Side-chain swaps in a minibinder for a VRR-NUC domain protein

The target is a bacterial VRR-NUC domain protein.

Target sequence: MKEKDIQNEIRLALNPYAVVFRINVGSFMSETGRMVSTGVPKGFSDLFGVRKSDGRAVFIEVKNEKGKTSKYQDNFLKQMKKAGAIVGVARSGDEAIDIVKANI

Starting minibinder: QEEAKEFLRALGRELKEALKPDKDEAFKKFLIKRVKKIVASLIKKGPKSPMEALILFMKALRKSVRKFKKARQ

A model of the two together, with the target as the first chain:
């Protein structure tokens, strides 16, 4: 199962709980080349969202069955968790829901 | 730094564009307005790095959403 399909599954599964974006900050930079100076933080997660209940940021690193997080992705999530964000690594919609609901 | 400002500009554009099609949800309309104001404010503040800019942005947005939710209870 391709990682993009899992990203779409997770984005749909999270709709009741968060406004979620497949953020294009990195893709926008790569597509235009004009945004090379933005300096997207290393390890920035595939999905960024805002939890509807309280406005906490949500960062979900999406992996397929074979995928592993890099040290940059792990460090980014650690820093975001310290800053008060909801963070996690998810391989399915159900895992993503568990992550977002863990601090209800 | 200039990198942090460009990151904030890109973030603001992406979030505003992603929220535009949702005409019927008061929460998303609120987010569009707040994202614009928060990005402008943080660019003026001049955060030192994109990571600092992101942390300041998410904290400011969280505070705004909490006020929005309380005002509607």

All structures and effects on binding described here are computer predictions, not measurements.

1. What do the swaps F27M in helix 2 and R62L and V65N in helix 3 do to the starting binder? Result: the variant comes out behind in the prediction. Met27 only grazes the target's Val19 and Lys52, where phenylalanine packed. Leu62 removes a like-charge pairing with target Arg56 but loses Gly55, and Asn65 loses target Asp54. Thinner packing may outweigh the charge relief. The starting design remains the parent, the best so far.

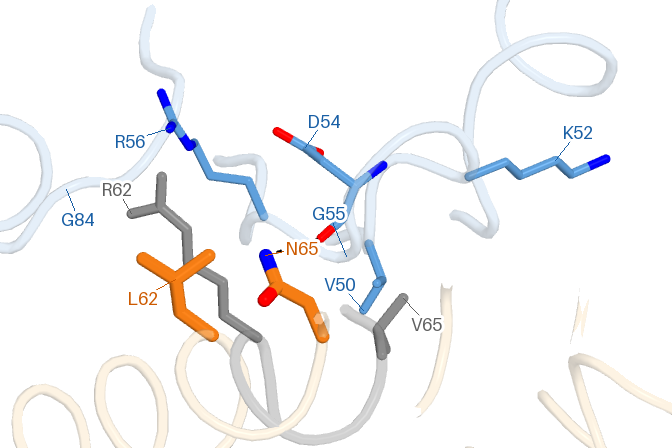
R62L and V65N near target Asp54, Gly55 and Arg56, with old side chains gray, new ones orange and target residues blue. The close-ups each come from a single predicted structure, whose polar contacts are dashed; a bond that most other predictions lack is treated as absent in the text.

2. What if F27M is paired with A10M in helix 1? Result: the modelled interface holds level, and the parent stays. Met10 reaches the target's Ile23, which alanine did not, while Met27 keeps target Lys52 but gives up Val19. Gain and loss may cancel.

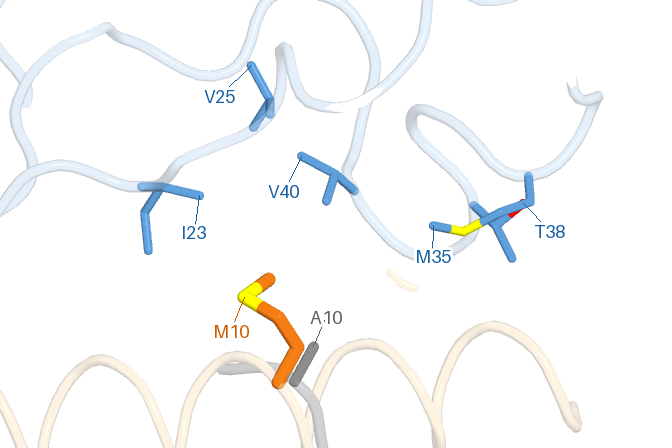
A10M near target Ile23, Val25 and Thr38.

3. How does R13E in helix 1 fare with P50K and L54F in helix 3? Result: the prediction is about even, so none is kept. Glu13 sits clear of the target, which arginine only brushed. Lys50 trades packing on target Pro41 for a hydrogen bond to Gly39's backbone. Phe54 stays in the target's hydrophobic patch, exchanging Phe76 for Phe48.

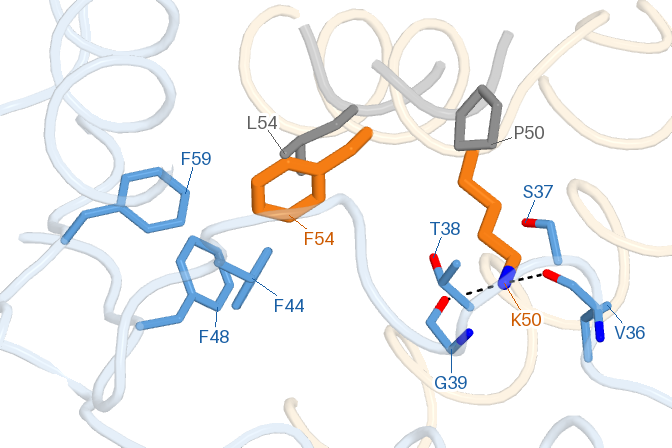
L54F and P50K near target Gly39, Phe44, Phe48 and Phe59.

4. And L54F with A18W in helix 1 and M51R in helix 3? Result: the modelled interface deteriorates, and the parent stands. Trp18 adds contacts with the target's Arg11 and Arg22, but the binder shifts position. Arg51 hydrogen-bonds to target Gln79 while abandoning Phe76 and Met80, which Phe54 also leaves. Charge may be a poor replacement for methionine on this greasy surface.

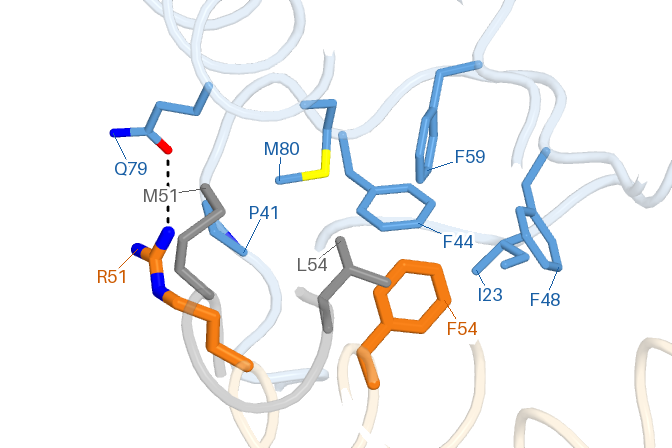
L54F and M51R near target Pro41, Phe44, Gln79 and Met80.

5. What comes of E25K in helix 2 and S49T in a loop? Result: this variant comes out ahead in the prediction and becomes the parent. Neither new side chain holds a steady target contact, and Glu25 only skimmed the target's Lys52, so direct contacts do not explain the gain. Elsewhere, binder Leu11 picks up target Ile23 and Phe48.

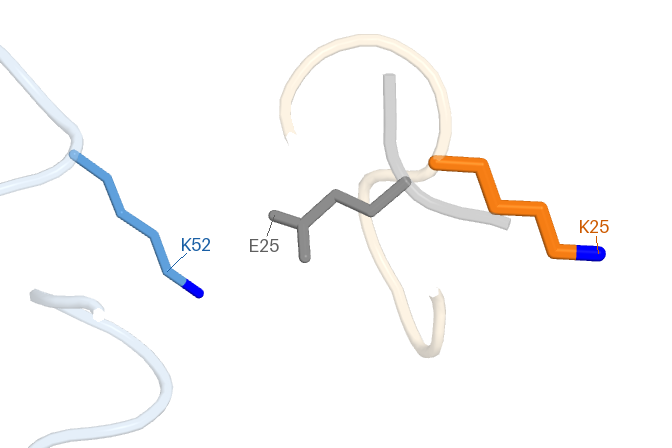
E25K near target Lys52.

6. What about F7E and L11M in helix 1, with V65R in helix 3? Result: the modelled interface deteriorates sharply, and all are dropped. Phe7 lay against the target's Gly39, Val40, Pro41 and Phe44, a nonpolar surface that the charged glutamate largely vacates. Met11 loses target Phe48, and Arg65 keeps target Asp54 but not Gly55. Lost hydrophobic packing is a likely cause.

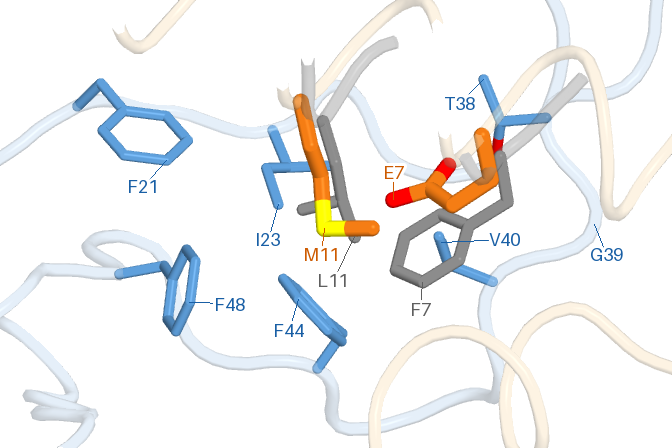
F7E and L11M near target Ile23, Val40, Phe44 and Phe48.

7. How does the binder respond to L11F in helix 1 plus F57L and K69D in helix 3? Result: it falls far behind the parent in the prediction, and the swaps are discarded. Phe11 adds the target's Phe28 and Phe44, but Leu57 no longer reaches target Phe48, and Asp69 loses lysine's hydrogen bond to the backbone of target Lys52. The binder also shifts, perhaps to accommodate the new ring.

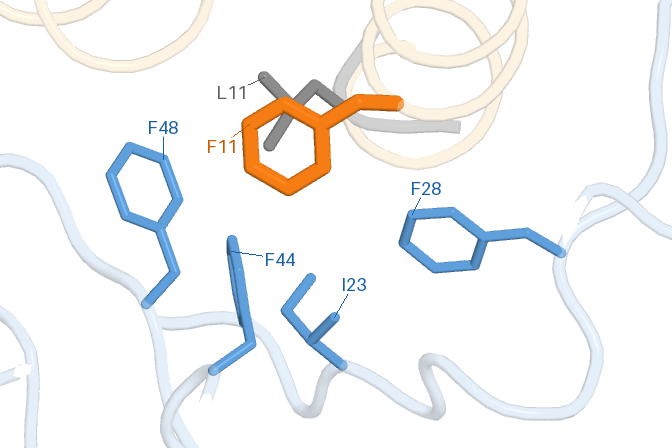
L11F among target Ile23, Phe28, Phe44 and Phe48.

8. What happens with A10L and E14K in helix 1 and K69R in helix 3? Result: the modelled interface improves, making this the new parent. Leu10, like alanine, touches the target only lightly. Lys14 keeps target Phe21 but loses Ile23 and a hydrogen bond to Asn24, while Arg69 preserves the bond to target Lys52's backbone. Binder Leu15 gains target Val50, but the contacts offer no clear explanation.

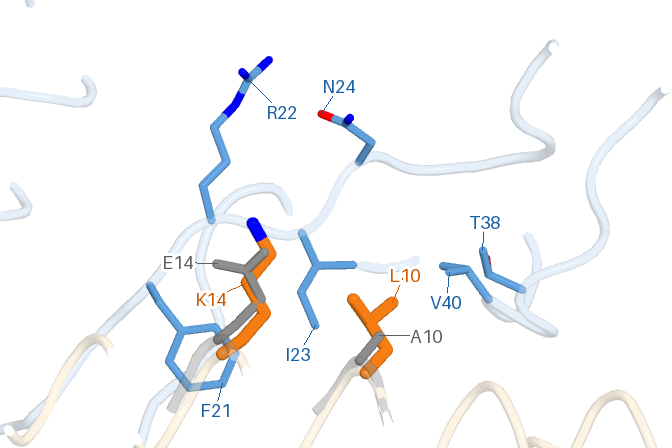
E14K and A10L near target Phe21, Ile23, Asn24 and Thr38.

9. Where do E3A and L11I in helix 1, with P50K, leave the design? Result: it ties with the parent in the prediction and is not kept. Ala3 forfeits a hydrogen bond to the target's Ser37, while Lys50 makes one to target Gly39's backbone, possibly compensating. Ile11 rests on target Phe48 as leucine did.

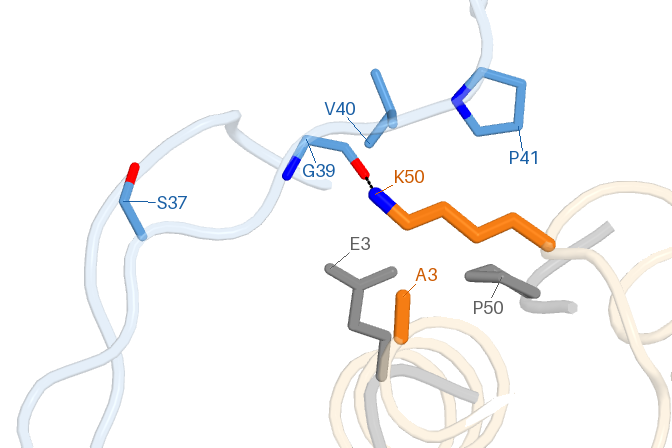
P50K and E3A near target Ser37, Gly39 and Pro41.

10. What is the effect of F7L and A18V in helix 1 with L61Q in helix 3? Result: the variant comes out behind in the prediction and is set aside. Leu7 holds the target's Val40 but loses Pro41 and Phe44. Val18 adds target Val19, and Gln61 stays as marginal as leucine. Reduced coverage at position 7 may contribute.

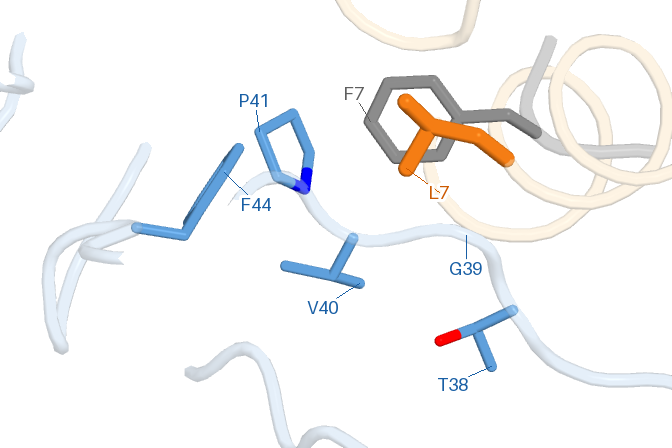
F7L near target Val40, Pro41 and Phe44.

11. What follows from F27G in helix 2 with F57S and M58S in helix 3? Result: the modelled interface deteriorates greatly, so the parent stays. Gly27 loses the target's Lys52, Ser57 loses target Phe48, and Ser58 gives up methionine's packing on target Ala57, Phe59 and Met80. Small side chains probably leave these surfaces uncovered, and glycine may also loosen its helix.

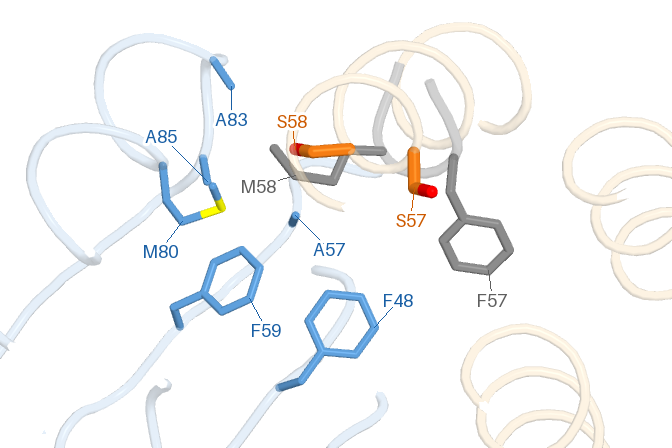
M58S and F57S near target Phe48, Ala57, Phe59 and Met80.

12. How do E6M and L19F in helix 1 do alongside V65T? Result: the prediction puts them behind, and none carries forward. Met6 remains peripheral, Phe19 still meets the target's Val19, and Thr65 keeps target Asp54 and Gly55. Binder Phe57 slips off target Phe48, but that also happened in variant 9 with no net cost, so the cause is unclear.

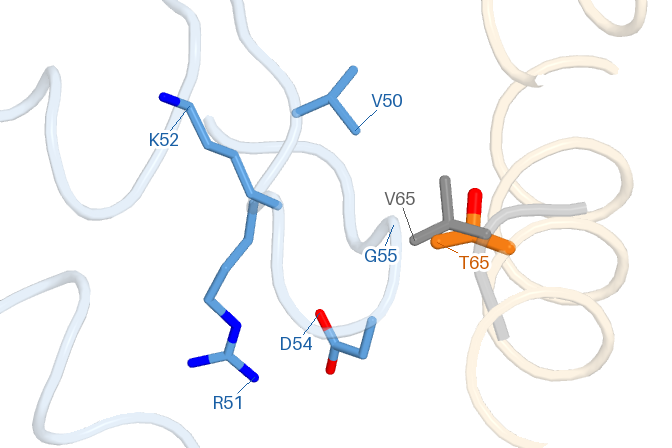
V65T near target Asp54 and Gly55.

13. What if helix 1 takes E6D, F7W and L11I together? Result: the modelled interface deteriorates, leaving the parent in place. Asp6 picks up the target's Val36, and Ile11 keeps target Phe48. Trp7 gains target Ile23 but leaves Pro41, as does binder Pro50. The larger ring may fit this loop less well.

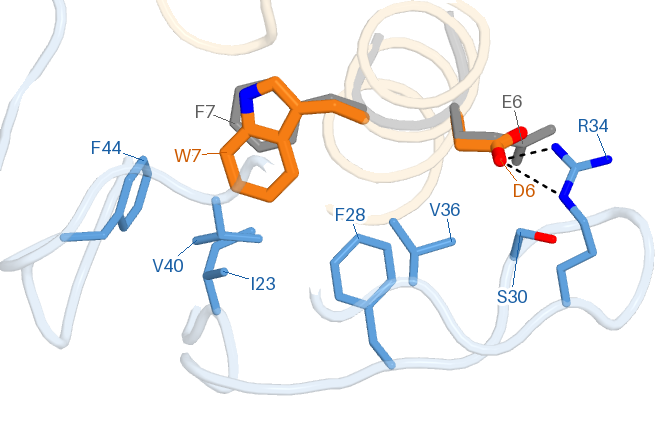
F7W and E6D near target Ile23, Val36, Val40 and Phe44.

14. And L11I with D22E in a loop and M58I in helix 3? Result: the variant comes out ahead in the prediction and takes over as parent. Ile11 retains the target's Phe48, and Glu22 preserves aspartate's salt bridge to target Lys52. Ile58 trades target Phe59 and Met80 for Phe48, while binder Ile55 settles onto target Met80 and Ala83. The patch may be filled more snugly, though no swap can be credited alone.

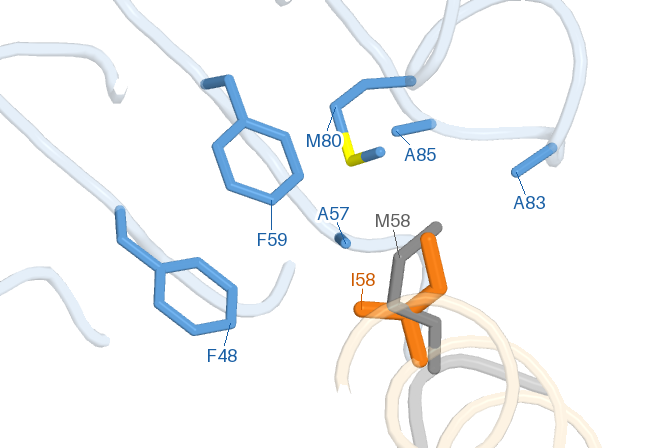
M58I near target Phe48, Ala57, Phe59 and Met80.

15. What does F7L do beside K14W in helix 1? Result: the modelled interface is essentially unchanged, and the parent stays. Leu7 loses the target's Phe44 but forms a backbone hydrogen bond with target Thr38. Trp14 keeps target Phe21 and Ile23 and spreads onto Phe28, Val40, Phe44 and Phe48, perhaps covering for the missing phenylalanine.

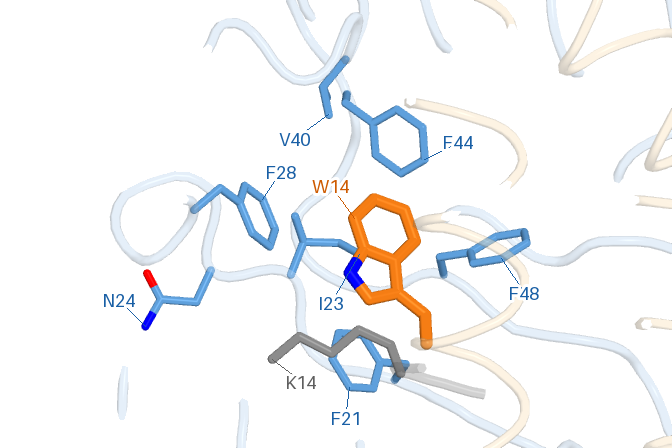
K14W among target Phe21, Ile23, Phe28, Phe44 and Phe48.

16. What about L10S in helix 1, K28R in helix 2 and P50K? Result: the prediction shows no real difference, so none is adopted. Ser10 gives up leucine's packing on the target's Ile23 and Thr38, and position 28 stays off the target. Lys50 again bonds to target Gly39's backbone, possibly offsetting the loss.

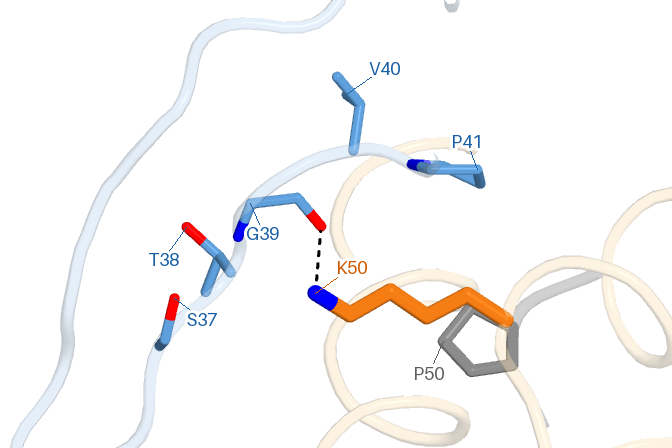
P50K near target Gly39 and Pro41.

The best design is variant 14, which carries A10L, L11I, E14K, D22E, E25K, S49T, M58I and K69R. It comes out far ahead of the start in the prediction, with a confidently modelled interface.

Final sequence: QEEAKEFLRLIGRKLKEALKPEKDKAFKKFLIKRVKKIVASLIKKGPKTPMEALILFIKALRKSVRKFRKARQ

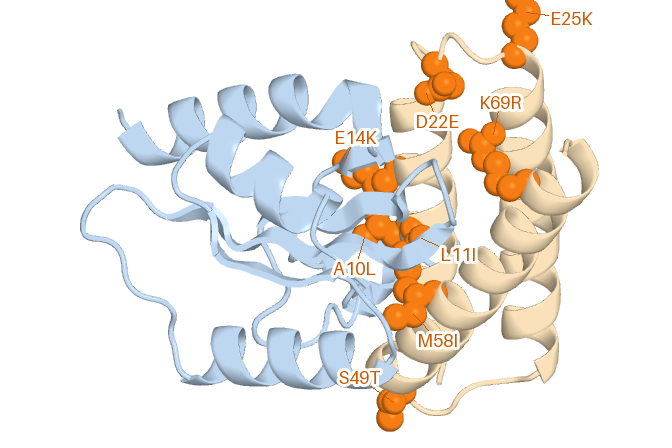
The final complex, with the target pale blue, the binder pale orange and side chains that differ from the start as orange spheres.

What does this target want? The predictions favor hydrophobic coverage from helices 1 and 3. Binder Phe7 covers the target's Val40, Pro41 and Phe44. Binder Ile11, Leu54, Phe57 and Ile58 gather around target Phe48, while Met51, Leu54 and Ile55 cover the target helix bearing Met80. Binder Lys14, Leu15 and Ala18 rest against target Phe21.

At the polar edge, the favored design has an acid at binder position 22 and a long basic side chain at 69, engaging the side chain and backbone of target Lys52 respectively. Binder Val65 packs on target Asp54 and Gly55, and every variant replacing it falls behind. Position 10 appears flexible, and position 50 tolerates lysine.

The predictions argue against charge at binder positions 7 and 51, against shrinking Phe57, and against a small polar residue at 58. Extra bulk brings no reliable gain. Because every variant combines swaps, these preferences remain inferences.